The target was a PIN domain-containing protein from Cyclobacteriaceae, or possibly one domain of it: MIVPDTNIWIEFFKQSDHITPQIKDLLKHRQIATLEPIFSELIYGVRTNDEKEIVLSYWRILPKLNFSLLKAAEFANSNNYLNLGIGLIDAVIIEPVISNNLKLWTLDKKISRVVDAQFLY

The starting binder was a 120-residue nanobody (VHH): QVQLQESGGGLVQAGGSLRLSCAASGSIVSKFSMGWYRQAPGKQRELVAHSVFEDFGVYADSVKGRFTISRDNAKNTVYLQMNSLKPEDTAVYYCNAIKGFGRGSEYNYWGQGTQVTVSS

Co-folded model of the target and the binder:
């Protein structure tokens, strides 16, 4: 199971030639899980009700990981994320991916440098 | 320019079925986000279904299990199979092709719509 971060989803909804085929293939094979913080960021950024409804249609069908703000904050503190420039929302996404032994798909190099390669897609 | 043409609407009794088609005037169905929307009189337009790839789609809760979206990339056509129709499904149904998201440059094409009327 792979967890695309917010920016991967944005590239998919834009129909990016590079990202879109990979997401389509992963969806077809049921290899995608997600998190409420990711889809909350997507909803925050939509411009129209039509875009909102498209985003929500994917939310309804995807497997969803549980997460905890306090657990993620403790995890981030223990790993010194503040000094590494990793924000709390990023920690709320990273922690459940690691604890469920899944793979995060991200374009953020700060995250890629910090997260062990076994948890990166 | 892309043109979208819906067909297959009409009058049907409750419990009946209709199949809508949307033919595109360009090779865009494989490259665009394709969807069906509907608008009943006095209501906001709402998403009915969105197609990701052939024989796969995501649906509004109100139509899940009754409607099926599909696409034929070779024919540049998108379909909506509507089963177990209810009077509340009465609306004008629009095909939509969109590329872009948020503040980026957008291609956003709409068909003229096809009327679906479900009698009790």
């Amino acid at each position: 199971m792979i967890v695309p971060d917010t920016n991967i989803w944005i590239e998919f909804f834009k129909q990016s030639d590079h990202i879109t085929p990979q997401i389509k293939d992963l969806l077809k094979h049921r290899q995608i899980a997600t998190l409420e913080p990711i889809f909350s960021e997507l909803i925050y950024g939509v411009r129209t009700n039509d875009e909102k409804e498209i985003v929500l249609s994917y939310w309804r069908i995807l497997p969803k990981l549980n997460f905890s703000l306090l657990k993620a904050a403790e995890f981030a503190n223990s790993n010194n994320y503040l000094n590494l420039g990793i924000g709390l929302i990023d920690a709320v996404i990273i922690e459940p991916v690691i604890s469920n032994n899944l793979k995060l798909w991200t374009l953020d190099k700060k995250i890629s440098r910090v997260v062990d390669a076994q948890f990166l897609y | 320019q892309v043109q979208l043409q819906e067909s297959g609407g009409g009058l049907v009794q409750a419990g009946g079925s209709l199949r809508l088609s949307c033919a595109a005037s360009g090779s865009i169905v494989s490259k665009f986000s394709m969807g069906w929307y509907r608008q009943a009189p006095g209501k906001q337009r709402e998403l009915v279904a969105h197609s990701v790839f052939e024989d796969f789609g995501v649906y509004a809760d109100s139509v899940k299990g009754r409607f099926t979206i599909s696409r034929d990339n070779a024919k540049n056509t998108v379909y909506l199979q509507m089963n177990s129709l209810k009077p509340e499904d009465t609306a004008v149904y629009y095909c939509n092709a969109i590329k872009g998201f948020g503040r980026g440059s957008e291609y956003n094409y709409w068909g003229q719509g096809t009327q679906v009327t479900v009698s009790s």

The site comprised helices and adjoining loops of the target. Initially, the binder's CDR2 faced target Lys24, Lys28 and Tyr58, its CDR3 reached Phe13, Arg47 and Glu51, and its framework met Asp50 and Glu53. Residues are numbered sequentially along each chain, without an antibody scheme. All structures and binding effects were predicted by computation, and none was measured. Each step mutated the best design so far, the incumbent.

## Step 1: position 52

Mutating CDR2 valine 52 to leucine was predicted to diminish binding. Valine had rested against target Tyr58, whereas the variant could not be placed with confidence. The longer side chain may have fitted poorly, and valine was kept.

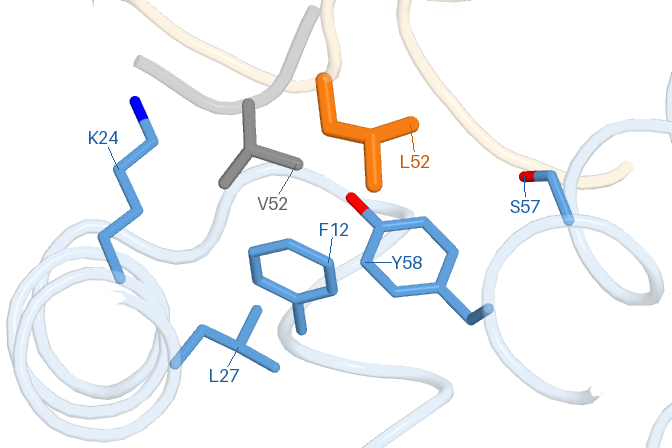
Valine 52 to leucine near target Phe12 and Tyr58, with the old side chain gray, the new one orange and target residues blue. These views use one predicted model apiece and draw its polar contacts as dashes; the text follows the consensus of the predictions, so the two can differ.

## Step 2: positions 53, 99 and 103

Together, phenylalanine 53 to tyrosine, lysine 99 to tyrosine and arginine 103 to tryptophan came out behind in the prediction. The original residues had contacted target Lys24 and Lys28, Gln15, and Arg47, respectively. No reliable pose emerged, and no single mutation could be blamed. The starting design remained the incumbent.

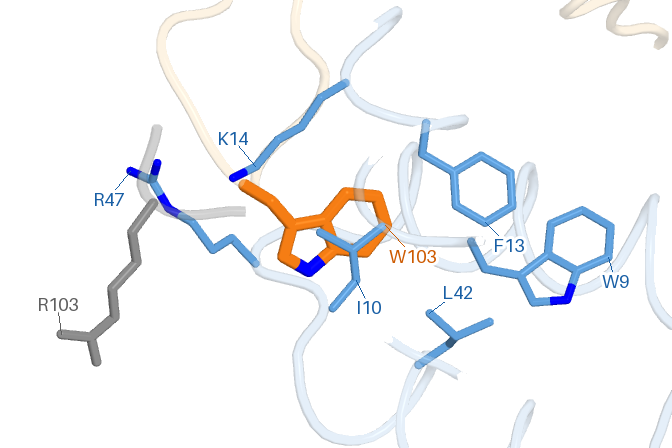
Arginine 103 to tryptophan near target Lys14 and Arg47, with the variant overlaid on the earlier pose.

## Step 3: position 100

With CDR3 glycine 100 changed to leucine, the design was expected to be a much stronger binder. Glycine had only grazed target Phe13 and Lys14. Leucine nestled against Phe13, Glu51 and Ile54, probably filling a largely hydrophobic space. Other contacts shifted too, with binder Phe53 reaching target Leu27 and binder Tyr37 leaving target Asp50. This variant became the incumbent.

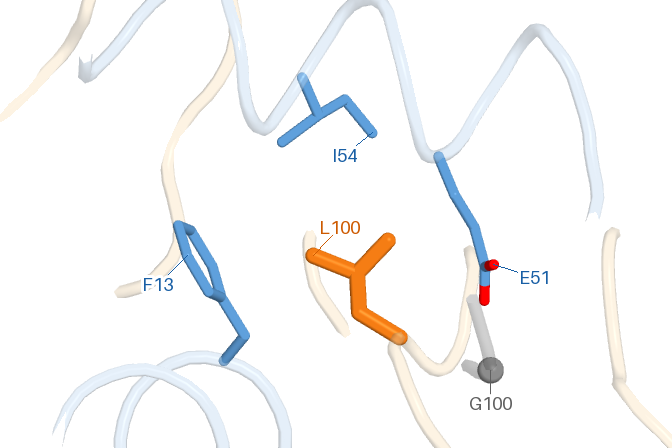
Glycine 100 to leucine beside target Phe13, Glu51 and Ile54, with the old binder overlaid on the new pose.

## Step 4: position 52

Valine 52 to proline came out far ahead in the prediction and was carried forward. In the incumbent, valine had touched target Phe12, Gln15 and Tyr58; proline retained only Phe12. In the binder's framework, Tyr37 regained target Asp50, and the Leu47 backbone hydrogen-bonded to target Glu53. The compact, rigid ring may have shaped CDR2 so that the binder seated better, despite a lost salt bridge between binder Glu54 and target Lys24.

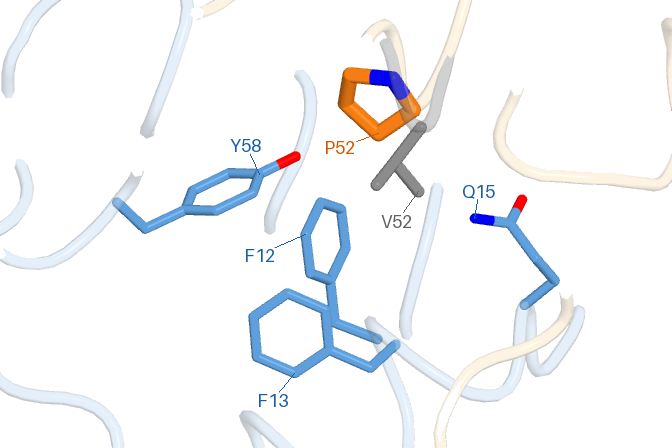
Valine 52 to proline near target Phe12, Gln15 and Tyr58.

## Step 5: position 100

Reverting leucine 100 to glycine was predicted to diminish binding sharply. Leucine had combined side-chain packing with backbone hydrogen bonds to target Phe13 and Lys14; glycine kept only the bond to Phe13. Neighboring binder residues also lost contact with target Lys14 and Glu51, suggesting that leucine braced the loop. Leucine stayed.

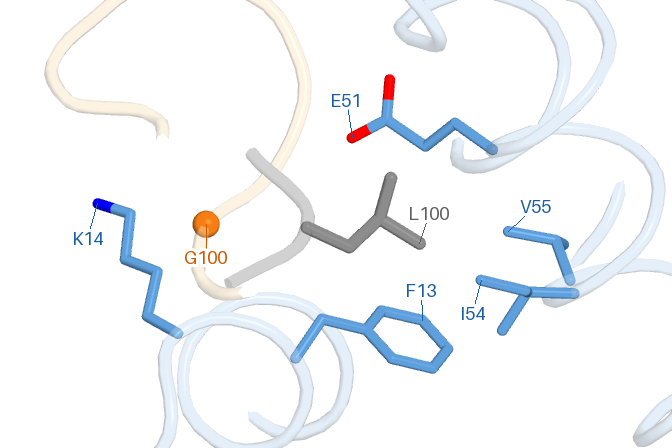
Leucine 100 to glycine near target Phe13, Lys14, Glu51 and Ile54.

## Step 6: position 100

Leucine 100 to aspartate gave what was expected to be a far weaker binder, and was discarded. Aspartate merely brushed target Phe13 and Lys14, without leucine's packing or backbone bonds. A carboxylate probably suited neither the nonpolar surroundings nor the nearby negative charge of target Glu51. A new salt bridge from binder Asp61 to target Arg60 did not compensate.

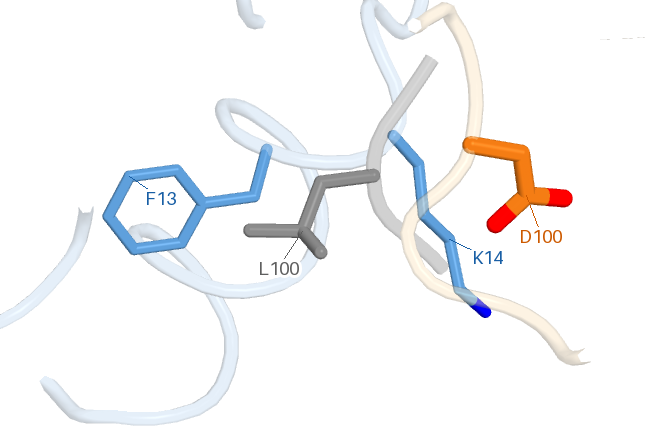
Leucine 100 to aspartate near target Phe13 and Lys14, with the old binder overlaid on the new pose.

## Step 7: position 58

Predicted binding was essentially unchanged by mutating CDR2 valine 58 to isoleucine. The larger side chain preserved contact with target Ser57 and Ile61 and added target Tyr58, which binder Pro52 now also touched. The extra packing brought no clear benefit, so valine remained.

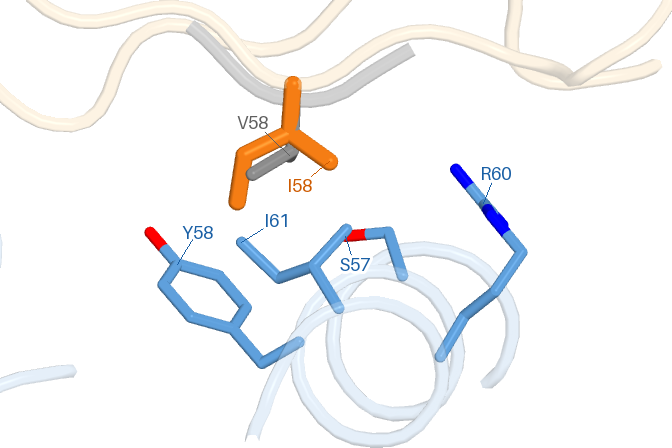
Valine 58 to isoleucine beside target Ser57, Tyr58 and Ile61.

## Step 8: position 32

CDR1 phenylalanine 32 to tyrosine came out level in the prediction. Either ring only skimmed target Gln15, apparently leaving the added hydroxyl little to do. The incumbent stood.

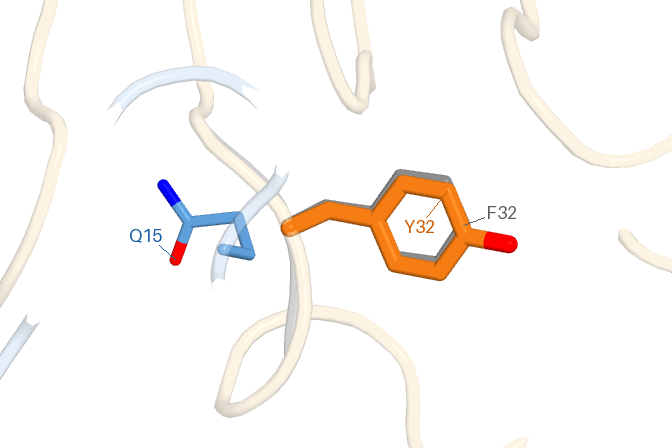
Phenylalanine 32 to tyrosine near target Gln15.

## Step 9: position 101

Mutating CDR3 phenylalanine 101 to tyrosine left expected binding about the same, and phenylalanine was retained. Both rings lay among target Ile10, Phe13, Lys14, Leu42, Gly45 and Val46. Tyrosine added a hydrogen bond to the Leu42 backbone, which perhaps only repaid the cost of removing its hydroxyl from water.

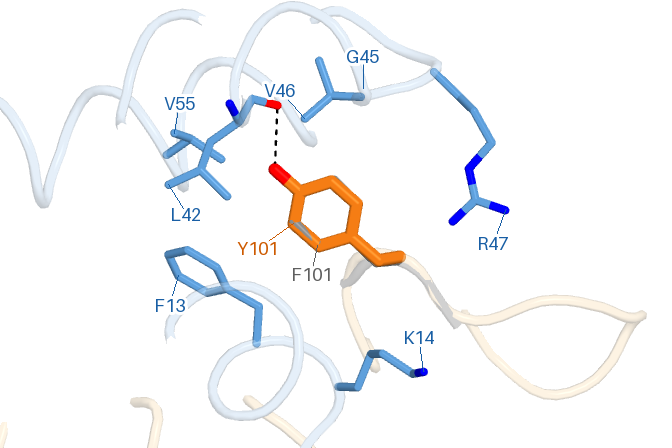
Phenylalanine 101 to tyrosine among target Phe13, Leu42, Gly45 and Val46.

## Step 10: position 102

CDR3 glycine 102 to serine had little effect on predicted binding and was not adopted. The hydrogen bond to target Arg47 persisted, as suited an interaction made through the binder's backbone.

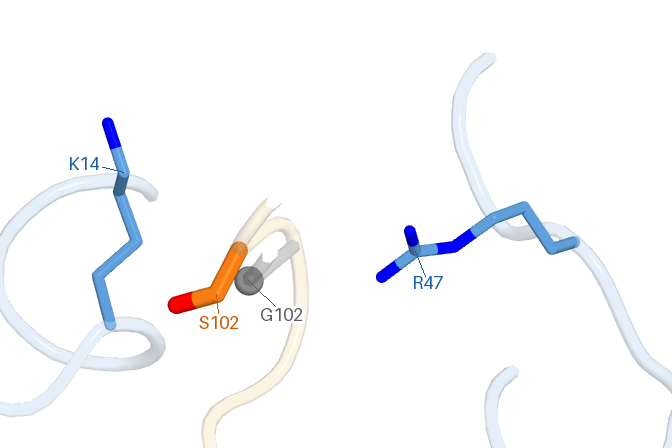
Glycine 102 to serine near target Lys14 and Arg47.

## Step 11: position 99

With CDR3 lysine 99 changed to arginine, the design was expected to bind about equally well. Both long, positively charged side chains lay against target Lys14 and Gln15, and arginine found no new partner. Lysine was kept.

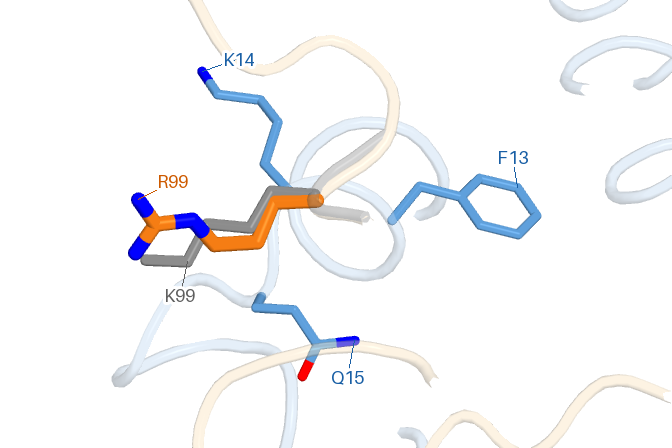
Lysine 99 to arginine beside target Lys14 and Gln15.

## Step 12: position 53

On its own, CDR2 phenylalanine 53 to tyrosine was predicted to diminish binding. Phenylalanine had fitted among target Phe12, Lys24, Leu27 and Lys28. Tyrosine hydrogen-bonded to the Lys24 backbone but lost Leu27 and Lys28, apparently a poor trade for nonpolar packing. The mutation was dropped.

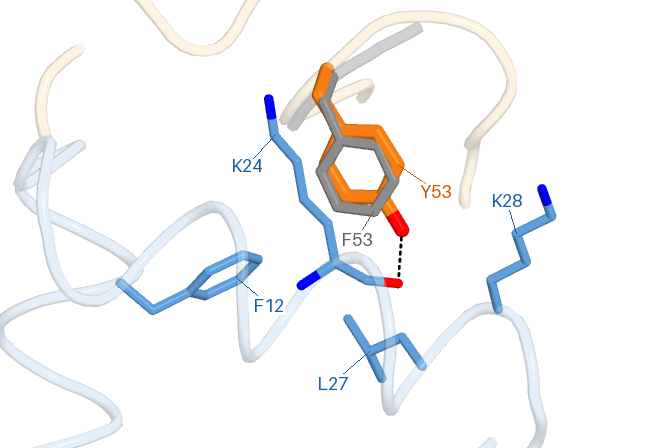
Phenylalanine 53 to tyrosine near target Phe12, Lys24, Leu27 and Lys28.

## Step 13: position 100

Leucine 100 to alanine fell behind in the prediction, leaving the incumbent in place. Alanine preserved the backbone hydrogen bonds to target Phe13 and Lys14 but gave up the packing against Phe13, Glu51 and Ile54. Taken with glycine and aspartate, this suggested that leucine's hydrophobic bulk mattered beyond the backbone bonds.

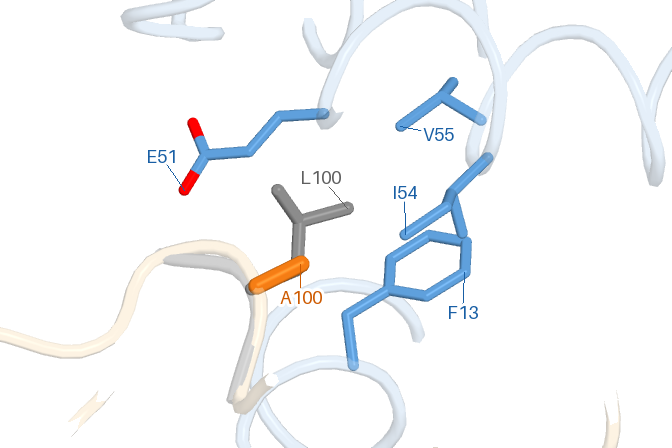
Leucine 100 to alanine near target Phe13, Glu51 and Ile54.

## Step 14: position 53

Phenylalanine 53 to tryptophan was expected to make a weaker binder and was set aside. The indole still met target Phe12, Lys24 and Leu27 but, like tyrosine, lost Lys28. This patch seemed to fit a plain phenyl ring better than either larger side chain.

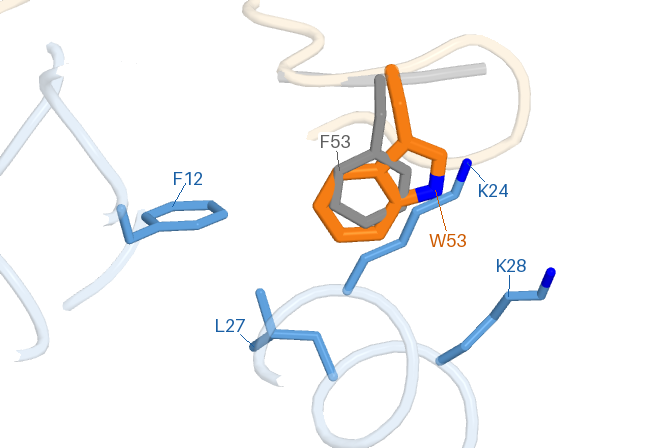
Phenylalanine 53 to tryptophan near target Phe12, Lys24, Leu27 and Lys28.

## Step 15: positions 32, 33 and 58

Combining phenylalanine 32 to tyrosine, serine 33 to alanine and valine 58 to isoleucine was predicted to boost binding, and all were kept. In CDR1, Tyr32 remained marginal to target Gln15, and Ala33 gave up serine's hydrogen bond to that residue. Binder Ile58 and Pro52 again reached target Tyr58, while target Arg60 gained a hydrogen bond from the binder's Tyr59 backbone and a salt bridge with its Asp61. The mutations at 32 and 58 had been neutral singly, and Ala33 was never tried alone, so the gain could not be assigned to any one.

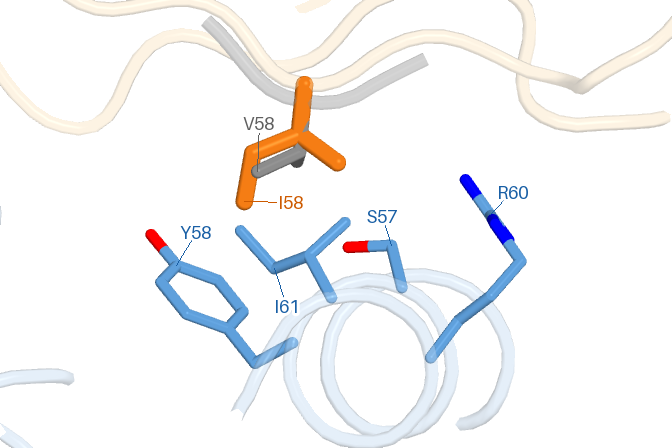
Valine 58 to isoleucine beside target Ser57, Tyr58, Arg60 and Ile61.

## The final design and the target's preferences

The best design, far ahead of the start in predicted binding, carried Tyr32, Ala33, Pro52, Ile58 and Leu100 in a confidently modelled interface: QVQLQESGGGLVQAGGSLRLSCAASGSIVSKYAMGWYRQAPGKQRELVAHSPFEDFGIYADSVKGRFTISRDNAKNTVYLQMNSLKPEDTAVYYCNAIKLFGRGSEYNYWGQGTQVTVSS

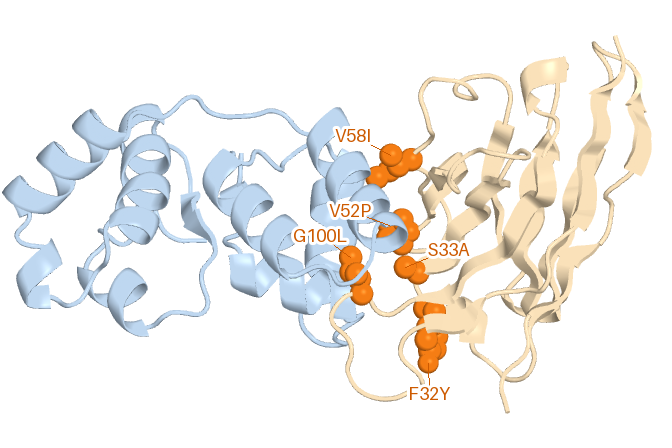
The final complex, with the target pale blue, the binder pale orange and side chains differing from the start as orange spheres.

The predictions favored a bulky aliphatic side chain at binder position 100, leucine, against target Phe13 and Ile54, along with compact proline at 52 and phenylalanine at 53 beside target Phe12. Either phenylalanine or tyrosine at 101 served the hollow around target Ile10, Leu42 and Val46, and valine or isoleucine at 58 suited target Ile61. Polar support in the model came from the CDR3 backbone and from salt bridges joining binder Arg45 to target Asp50 and binder Asp61 to target Arg60. Conservative changes at binder positions 32, 99 and 102 were tolerated. The predictions disfavored small or acidic residues at 100, larger rings at 53 and, in the starting design, leucine at 52.